The target is a NinX family phage protein from Pseudomonas: MSETVEVNTCDLEGPALNWAVAFAENEQGLNIVKRWRMVALHNALYVPSSDWSQGGPLITKYLIEFAVEHARTICAYLCDENGMNISGCSYGDTHLIAACRAIVTARLGETVNVPAELIK

The starting design is a 94-residue minibinder: SLEDLFDDYDIRLTENERGDAFTAEVDLDNGYRIFLSMREDLDGNIRLKARVVDPDGSVKVIRKVVDKDVSSLRDNPEEIVRDFLREVIRRYVQ

The two are predicted to dock like this:
């Protein structure tokens, strides 16, 4: 039994956020590289919150729109096929962080149970 | 009158599960289609968006911000949408 910690989705970052995205996407081969606190799909590192080649397809899949708010905070939200926003904002320091949080919120809700080994 | 036009339209307001985003679609008798959405921004103001599709398929996008001190999304989302729709029709639909 792996231990988990409940985390507010708006506070997810780094490996915990990357894991939450993989879990929300039902990705195959999801595993944790414990020594380095990293998330992998099979034998490839999974870092959609920091790697545009991994996060970009998710932005397309979820029709994510962005707004820059005060203090350079990025708001991300999901849209429908008509360009209408169907979610509230999720916030992050970067577009990828905001987008990943928006996806996790939409798929998993405002809290997520994250493997404890990915915290800290 | 404009009021009669609004009374004749079936406006279906859809709320997301969290209650922080709303959408609506209105098909007008003259062939226009209007898509609406609203959300709350970081400061609590209401961000409104409309996509107006004329009968030829041409699109206009309208955005508006309503100050939280004037209206609250929690208190009267349907009134906010109706007021915005009325403005959009008046200004952008022939």
């Amino acid at each position: 039994m792996s231990e988990t910690v409940e985390v507010n989705t708006c506070d997810l970052e780094g490996p915990a956020l990357n894991w939450a995205v993989a879990f929300a996407e039902n990705e195959q081969g999801l595993n944790i590289v414990k020594r380095w606190r990293m998330v992998a799909l099979h034998n490839a590192l999974y870092v959609p919150s920091s790697d545009w080649s991994q996060g970009g397809p998710l932005i397309t899949k979820y029709l994510i729109e962005f707004a820059v708010e005060h203090a350079r905070t990025i708001c991300a939200y999901l849209c429908d096929e008509n360009g209408m926003n169907i979610s509230g904002c999720s916030y992050g320091d970067t577009h990828l962080i905001a987008a990943c949080r928006a996806i996790v919120t939409a798929r998993l809700g405002e809290t997520v149970n994250v493997p404890a080994e990915l915290i800290k | 009158s404009l009021e009669d036009l609004f009374d004749d339209y079936d406006i279906r307001l859809t709320e997301n599960e969290r209650g922080d985003a709303f959408t609506a679609e209105v098909d007008l008798d003259n062939g226009y289609r209007i898509f609406l959405s609203m959300r709350e921004d970081l400061d609590g103001n209401i961000r409104l968006k409309a996509r107006v599709v004329d009968p030829d398929g041409s699109v206009k996008v309208i955005r508006k911000v309503v100050d939280k001190d004037v209206s609250s999304l929690r208190d009267n989302p349907e009134e906010i949408v109706r007021d915005f729709l009325r403005e959009v029709i008046r200004r952008y639909v022939q």

The site centers on a target loop running from Asn82 to Cys89. Beside it are strands bearing acidic Glu65 and Glu69 and aromatic Tyr77 and Tyr91, while Thr105 and Glu110 form another edge. The binder meets this surface with its own strands and loops, and its starting sequence is our first working design. All structures here are modeled, and the effects on binding are estimates that no experiment has tested.

## Positions 40 and 43

Does E40N+D43P leave predicted binding unchanged? No, it goes down. The binder's Glu40, on strand 3, only grazes the target, but its loop residue Asp43 hydrogen-bonds to the target's His70. Proline cannot make that side-chain bond and restricts the backbone. The variant has no reliable modeled pose, so either edit could be responsible.

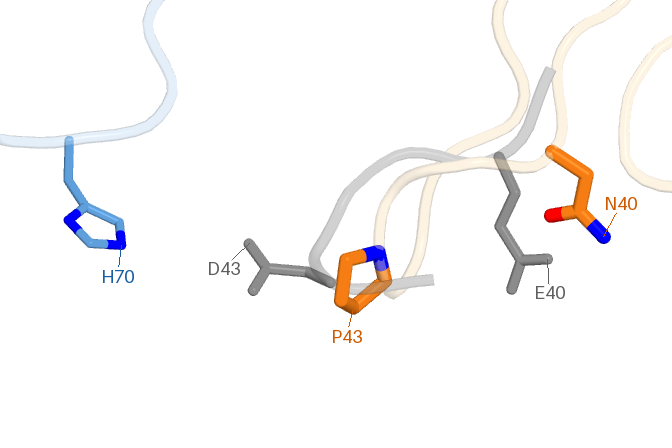
D43P and E40N near the target's His70, with old side chains in gray, new ones in orange and target residues in blue. Each close-up shows one of several predicted models, with close polar atoms joined by dashes; the description keeps to bonds found in a majority of the models.

## Positions 20 and 36

With D20G+L36I in the binder, would the modeled complex be more or less stable? Less stable. The binder's Asp20, on strand 2, hydrogen-bonds to the backbone of the target's Gly88, while Leu36, on strand 3, hardly reaches the target. Glycine may loosen its strand, but no convincing pose emerges to confirm that.

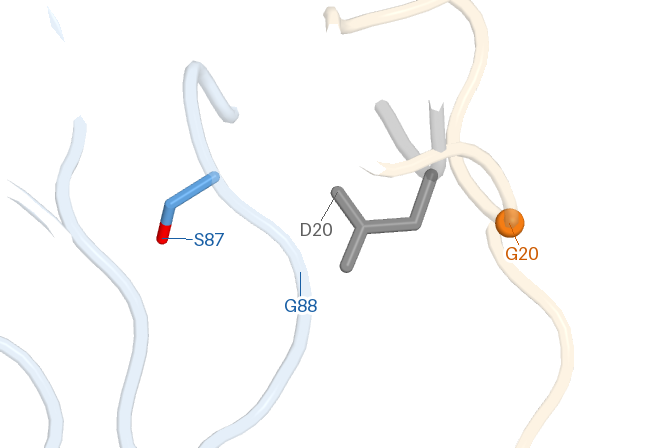
D20G beside the target's Ser87 and Gly88.

## Positions 22 and 35

What's F22A+F35W likely to do to binding? Likely diminish it. The binder's Phe35, on strand 3, rests against the target's Asn82 and Met84, and tryptophan may be too bulky there. Phe22, on strand 2, makes little target contact, though losing its ring could weaken the binder's fold. The variant's placement is uncertain, leaving both explanations open.

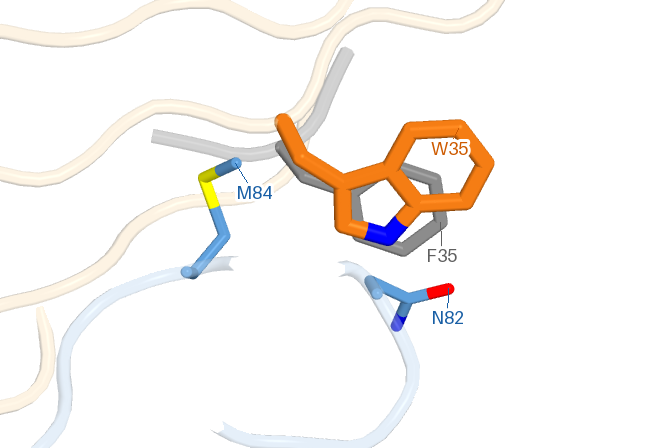
F35W with the target's Asn82 and Met84.

## Positions 18 and 36

Is R18Y+L36F predicted to bind worse than the working design? Yes, it is worse. The binder's loop residue Arg18 lies against the target's Thr105 and forms a salt bridge with Glu110. Tyrosine has no charge to offer that glutamate, and Phe36 adds bulk to the binder's strand 3. Without a dependable pose, we cannot separate their effects.

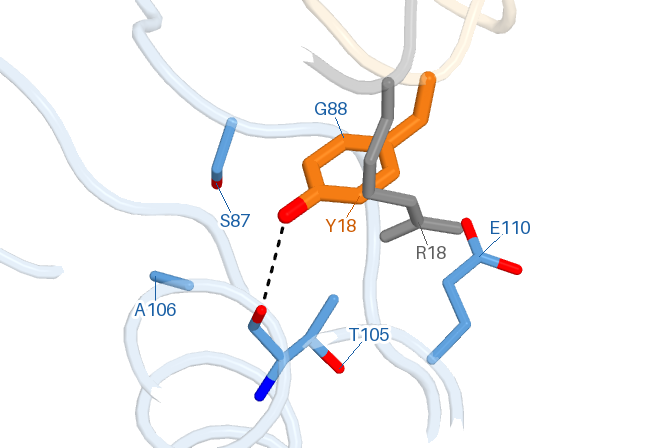
R18Y near the target's Thr105, Ala106 and Glu110.

## Positions 38 and 39

Does M38L+R39Q retain, exceed or fall short of the working design's predicted binding? It roughly retains it. On the binder's strand 3, Gln39 keeps arginine's packing against the target's Tyr77 and Asn85, loses Cys89, and adds hydrogen bonds to Asn85 and the Ser87 backbone. The binder's Arg47 also pairs with the target's Glu69, but position 38 loses its backbone bond to Asn85. Gains and losses seem to cancel, and the working design stays.

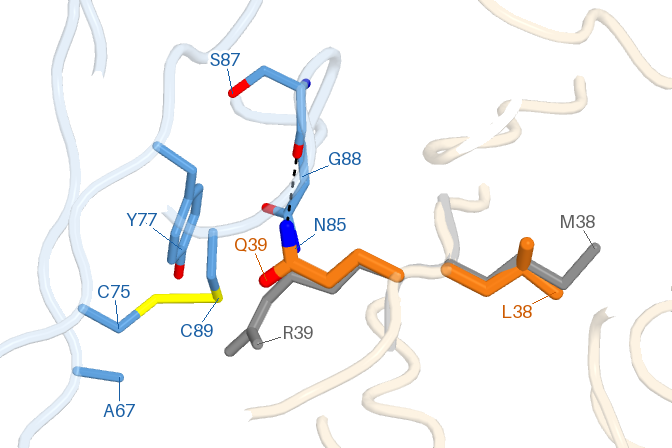
R39Q and M38L near the target's Tyr77, Asn85, Ser87 and Cys89.

## Positions 35 and 42

Does F35Y+L42R leave expected binding as it is? No, it drops. Tyrosine adds a hydroxyl to the binder ring that lies on the target's Asn82 and Met84. Arginine replaces a loop leucine that sits against the target's Glu69, His70 and Tyr91. The variant finds no trustworthy pose, so this pair cannot tell us which edit matters.

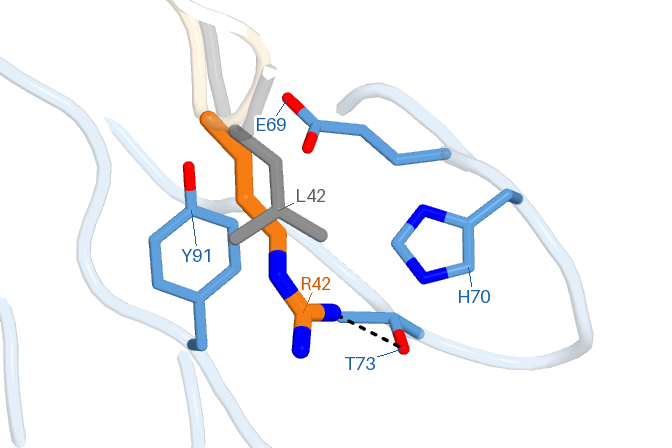
L42R among the target's Glu69, His70, Thr73 and Tyr91.

## Position 39

If R39V goes in, is the modeled complex more or less stable? Far more stable. Valine keeps the packing against the target's Tyr77 and Asn85, and that target surface gains neighbors: the binder's Arg47 now lies on Tyr77, and its Leu42 reaches the target's Cys75. Two hydrogen bonds elsewhere disappear. A short, branched side chain suits a strand and plausibly lets the surfaces fit more closely than arginine or glutamine does. R39V joins the working design.

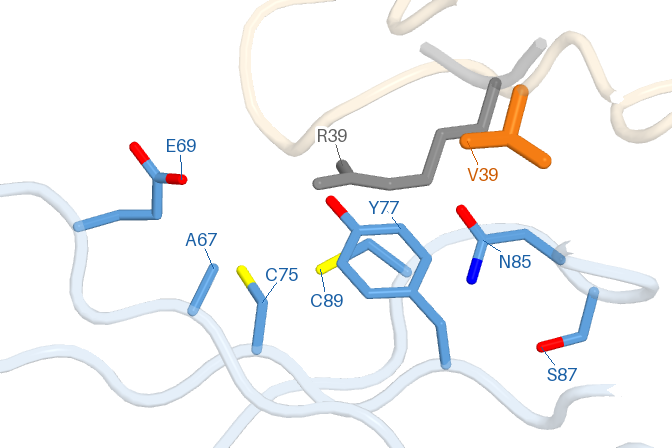
R39V with the target's Cys75, Tyr77, Asn85 and Cys89.

## Positions 35 and 40

What's F35Q+E40S likely to do to binding? Likely diminish it greatly. The binder's Gln35 still touches the target's Asn82 and Met84 and even adds a hydrogen bond to Asn82, while Ser40 stays marginal, like the glutamate before it. Perhaps the new bond cannot replace an aromatic face against methionine, although E40S may contribute to the loss.

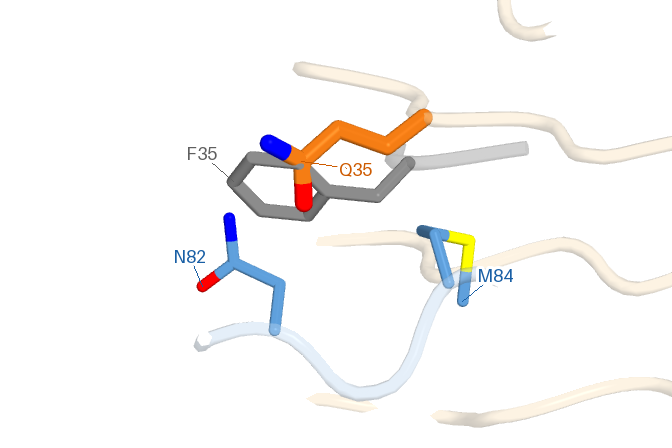
F35Q beside the target's Asn82 and Met84.

## Position 15

Is E15P expected to bind worse than the working design? No, it is about equivalent. Neither glutamate nor proline at this spot on the binder's strand 1 holds a lasting target contact. The neighboring Asn16 gains a hydrogen bond to the backbone of the target's Ile86, with no evident benefit, and the edit is not kept.

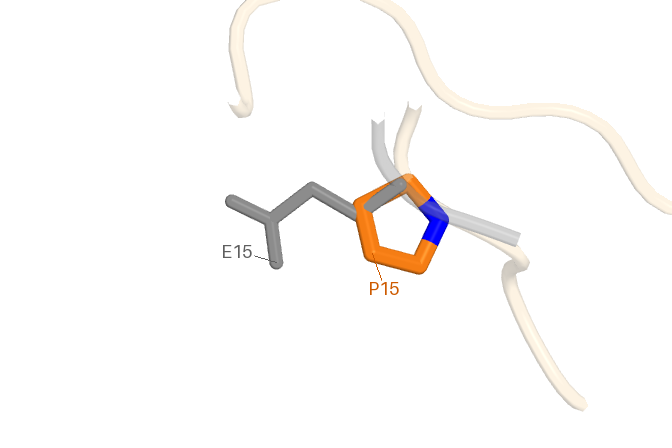
E15P, with no target residue close enough to be drawn.

## Position 36

Does L36I retain, exceed or fall short of the working design's modeled binding? It retains it, and is left aside. Both side chains merely brush the target's Met84, while hydrogen bonds elsewhere come and go. This tolerance points toward glycine as the trouble in D20G+L36I, though the working design has changed since then.

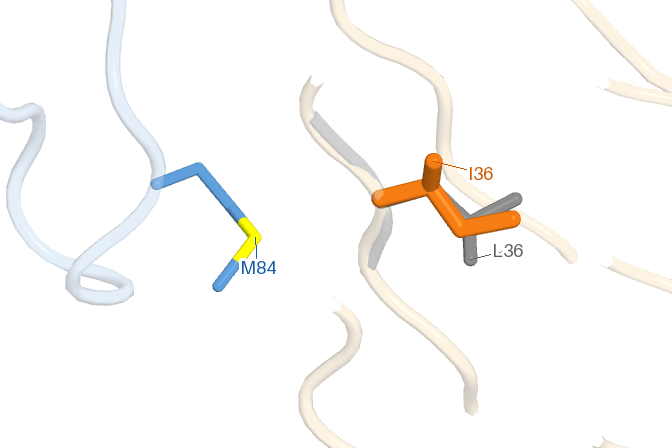
L36I next to the target's Met84.

## Position 51

Does R51H leave predicted binding unchanged? No, it falls steeply, and the variant has no reliable pose. The binder's Arg51, on strand 4, only skims the target's Asn82 and Met84, so its contacts do not explain such a loss. A long, positive side chain may matter here, since histidine is shorter and mostly neutral.

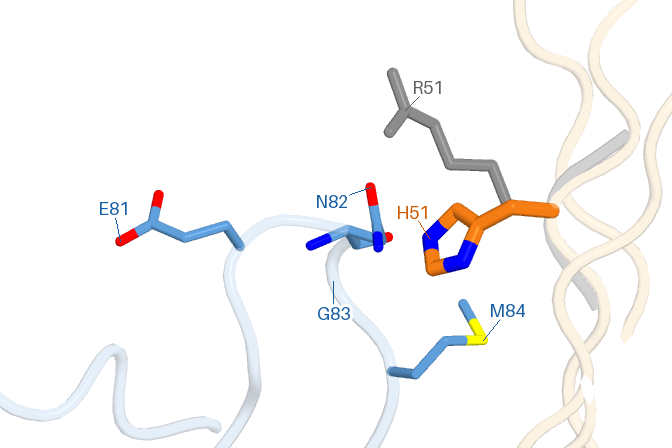
R51H, with the variant laid onto the earlier design's pose, near the target's Glu81, Asn82, Gly83 and Met84.

## Positions 20 and 51

Would D20K+R51K make the modeled complex more or less stable? More stable. The binder's Lys20 gives up aspartate's bond to the target's Gly88 backbone and takes over the salt bridge to Glu110 from the binder's Arg18. The binder's Glu17 picks up Gly88, though it also comes near the like-charged Glu110. Meanwhile Lys51 settles against the target's Asn82 and hydrogen-bonds to its backbone. Either lysine could supply the gain, and both are carried forward.

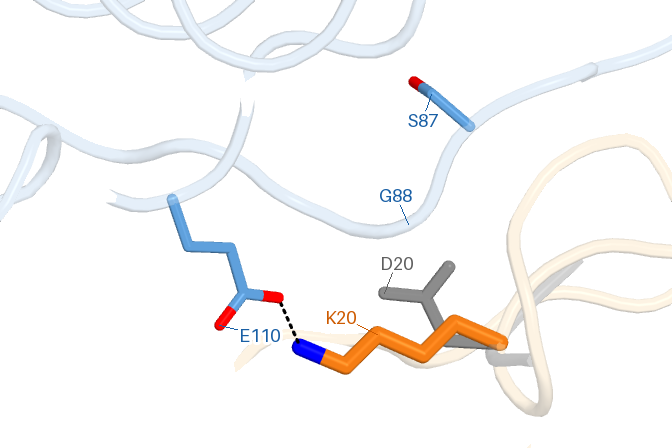
D20K with the target's Ser87, Gly88 and Glu110.

## Positions 40 and 47

What's E40Q+R47K likely to do to binding? Likely very little. On the binder's strand 4, Arg47 pairs with the target's Glu65 and lies on Tyr77, whereas Lys47 pairs with Glu69 and hydrogen-bonds to Tyr77. Binder position 40 loses a backbone bond to the target's Cys89. Either glutamate seems an acceptable partner for the positive charge, and the working design is unchanged.

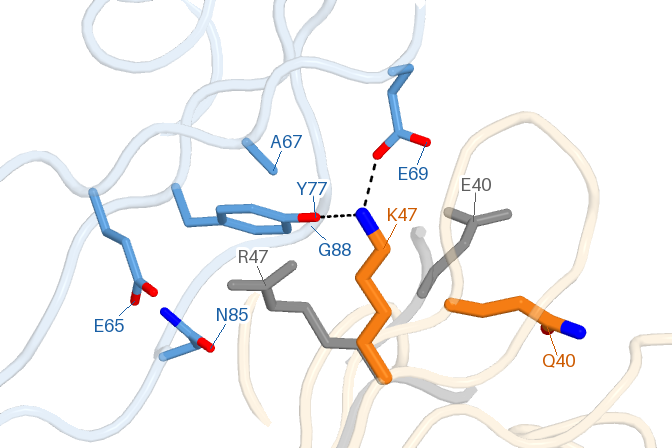
R47K and E40Q near the target's Glu65, Glu69 and Tyr77.

## Positions 21 and 36

Is A21T+L36R predicted to bind worse than the working design? Yes, much worse. The binder's Ala21, on strand 2, fits against the target's Ile86 and Ser87, where threonine may lack room. Arg36 brings a long, charged side chain to a position with scant target contact, and could disturb the binder itself. No credible pose remains to distinguish these causes.

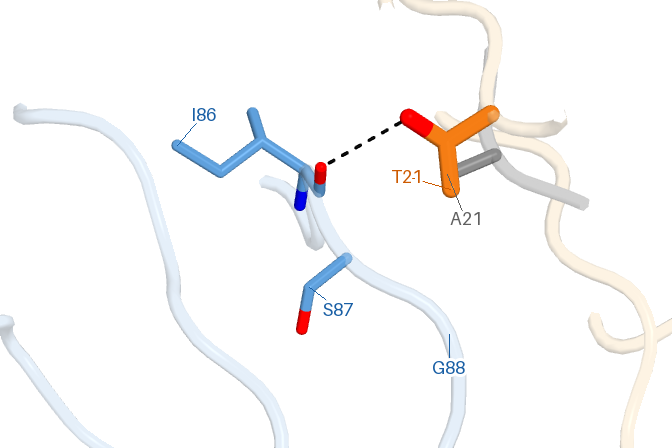
A21T beside the target's Ile86, Ser87 and Gly88.

## Position 47

Does R47H retain, exceed or fall short of the working design's computed binding? It falls short. The binder's His47 loses arginine's salt bridge to the target's Glu65 and scarcely meets Tyr77. The binder's Asp41 also ends up close to the target's like-charged Glu69. Since lysine was tolerated, reach and positive charge look like the requirements here.

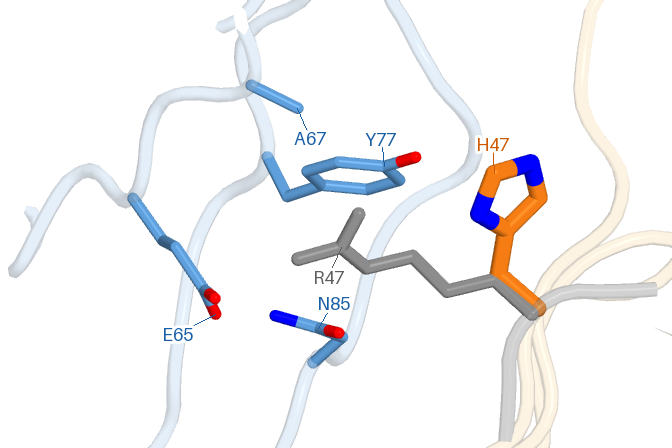
R47H with the target's Glu65, Ala67, Tyr77 and Asn85.

## Positions 16 and 37

Does N16D+S37D leave expected binding unchanged? No, it goes down sharply. On the binder's strand 3, Asp37 keeps serine's contacts with the target's Met84 and Asn85, but on strand 1, Asp16 loses asparagine's packing on the target's Ile86. The pose shifts, and the binder's Arg18 replaces Lys20 as partner to the target's Glu110. Two added negative charges may be costly against an already acidic site, though neither is tested alone.

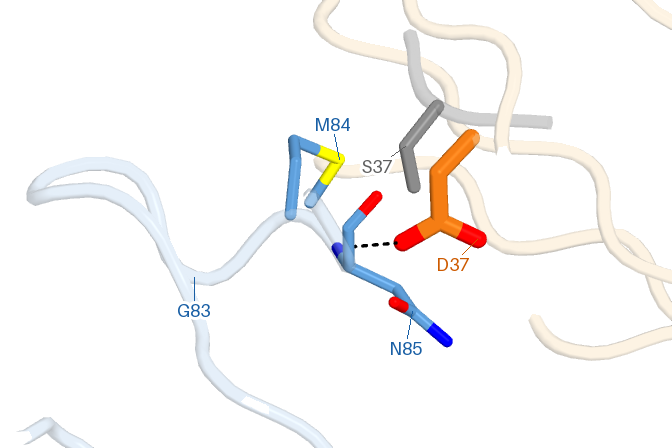
S37D against the target's Gly83, Met84 and Asn85.

## Positions 36 and 42

With L36Q+L42R, would the modeled complex be more or less stable? More stable, and both edits enter the working design. The binder's Gln36 remains peripheral. Its Arg42 trades leucine's broad packing for a narrower contact with the target's Tyr91, including a hydrogen bond from the binder backbone, while Arg47 switches from the target's Glu65 to Glu69. Extra positive charge may suit this acidic region, but the contacts do not clearly explain the gain or assign it to one edit. The result casts suspicion on Tyr35 in the earlier F35Y+L42R, although that variant had a different background.

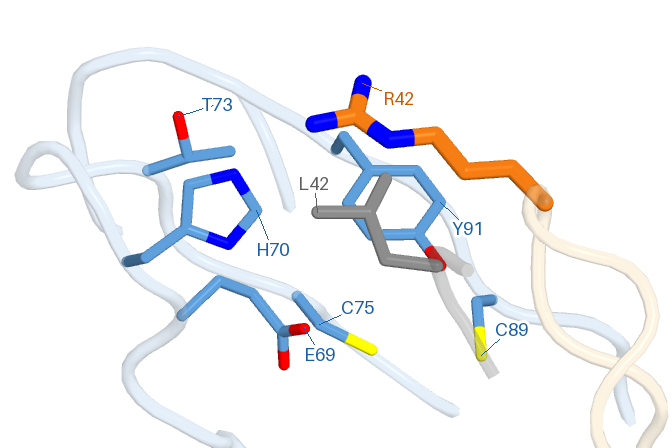
L42R near the target's Glu69, Thr73, Cys75, Cys89 and Tyr91.

## Positions 17 and 49

What's E17D+K49N likely to do to binding? Likely diminish it severely, with no dependable pose left. The binder's Lys49, on strand 4, forms a salt bridge with the target's Glu65, hydrogen-bonds to the Gly83 backbone and lies along Met84. Asparagine lacks both its charge and its length. Shortening the binder's loop residue Glu17 could also cost its bond to the target's Gly88, so both edits may contribute.

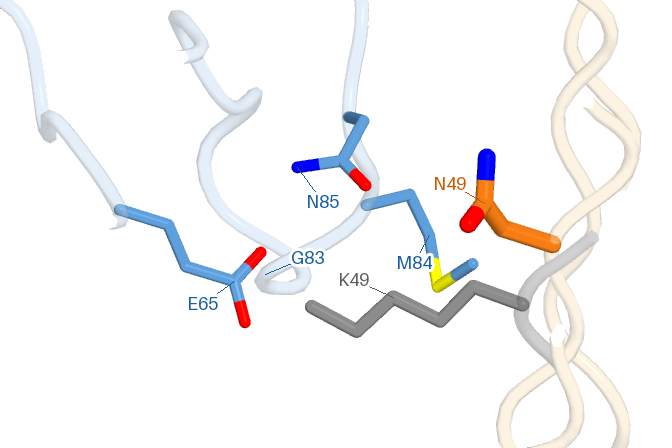
K49N with the target's Glu65, Gly83, Met84 and Asn85.

## Position 63

Is R63K predicted to bind worse than the working design? No, it is about the same. On the binder's strand 5, lysine preserves arginine's salt bridge with the target's Glu65, suggesting that charge matters more than the group carrying it. The working design keeps Arg63.

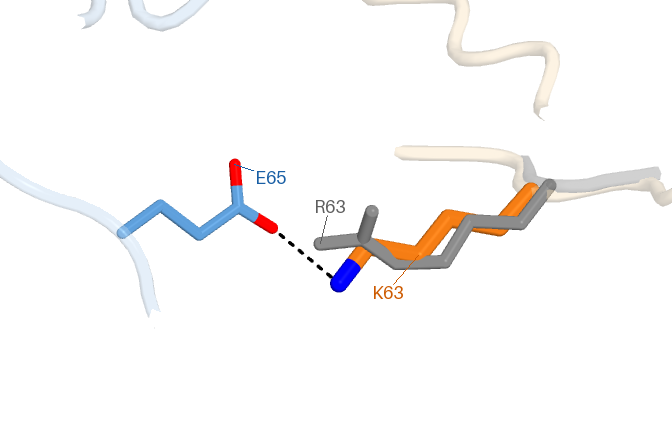
R63K beside the target's Glu65.

## What this target wants

The best design overall carries D20K+L36Q+R39V+L42R+R51K. It has a confidently modeled interface and is predicted to bind far better than the start.

Its sequence is: SLEDLFDDYDIRLTENERGKAFTAEVDLDNGYRIFQSMVEDRDGNIRLKAKVVDPDGSVKVIRKVVDKDVSSLRDNPEEIVRDFLREVIRRYVQ

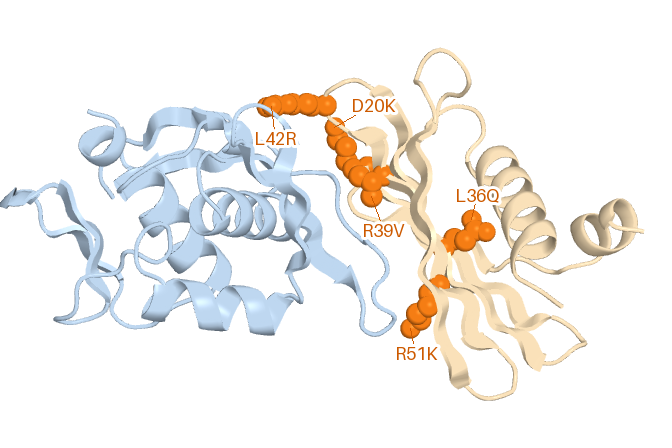
The whole final complex, with the target in pale blue, the binder in pale orange and side chains that differ from the start as orange spheres.

The predictions favor a close fit along the target's Asn82 to Cys89 loop. The clearest lesson is compact, hydrophobic valine at binder position 39, against the target's Tyr77 and Asn85. The binder's Phe35 covers the target's Met84, its small Ala21 and Ser37 nestle against the loop, and its Asn16 and Glu17 meet the target's Ile86 to Gly88. Support for keeping these neighbors comes from paired edits, so it is less certain.

Around that center, the predictions favor long, positive side chains. The binder's Lys49 and Arg63 pair with the target's Glu65, Arg47 with Glu69, and Lys20 with Glu110, while the binder's Lys51 and Arg42 engage the target's Asn82 and Tyr91. Lysine appears able to stand in for arginine at binder positions 47 and 63.

The predictions argue against histidine at binder positions 47 and 51. More tentatively, they discourage replacing Phe35, enlarging Ala21, shortening Glu17 or Lys49, putting glycine at 20 or proline at 43, and adding negative charge at 16 and 37.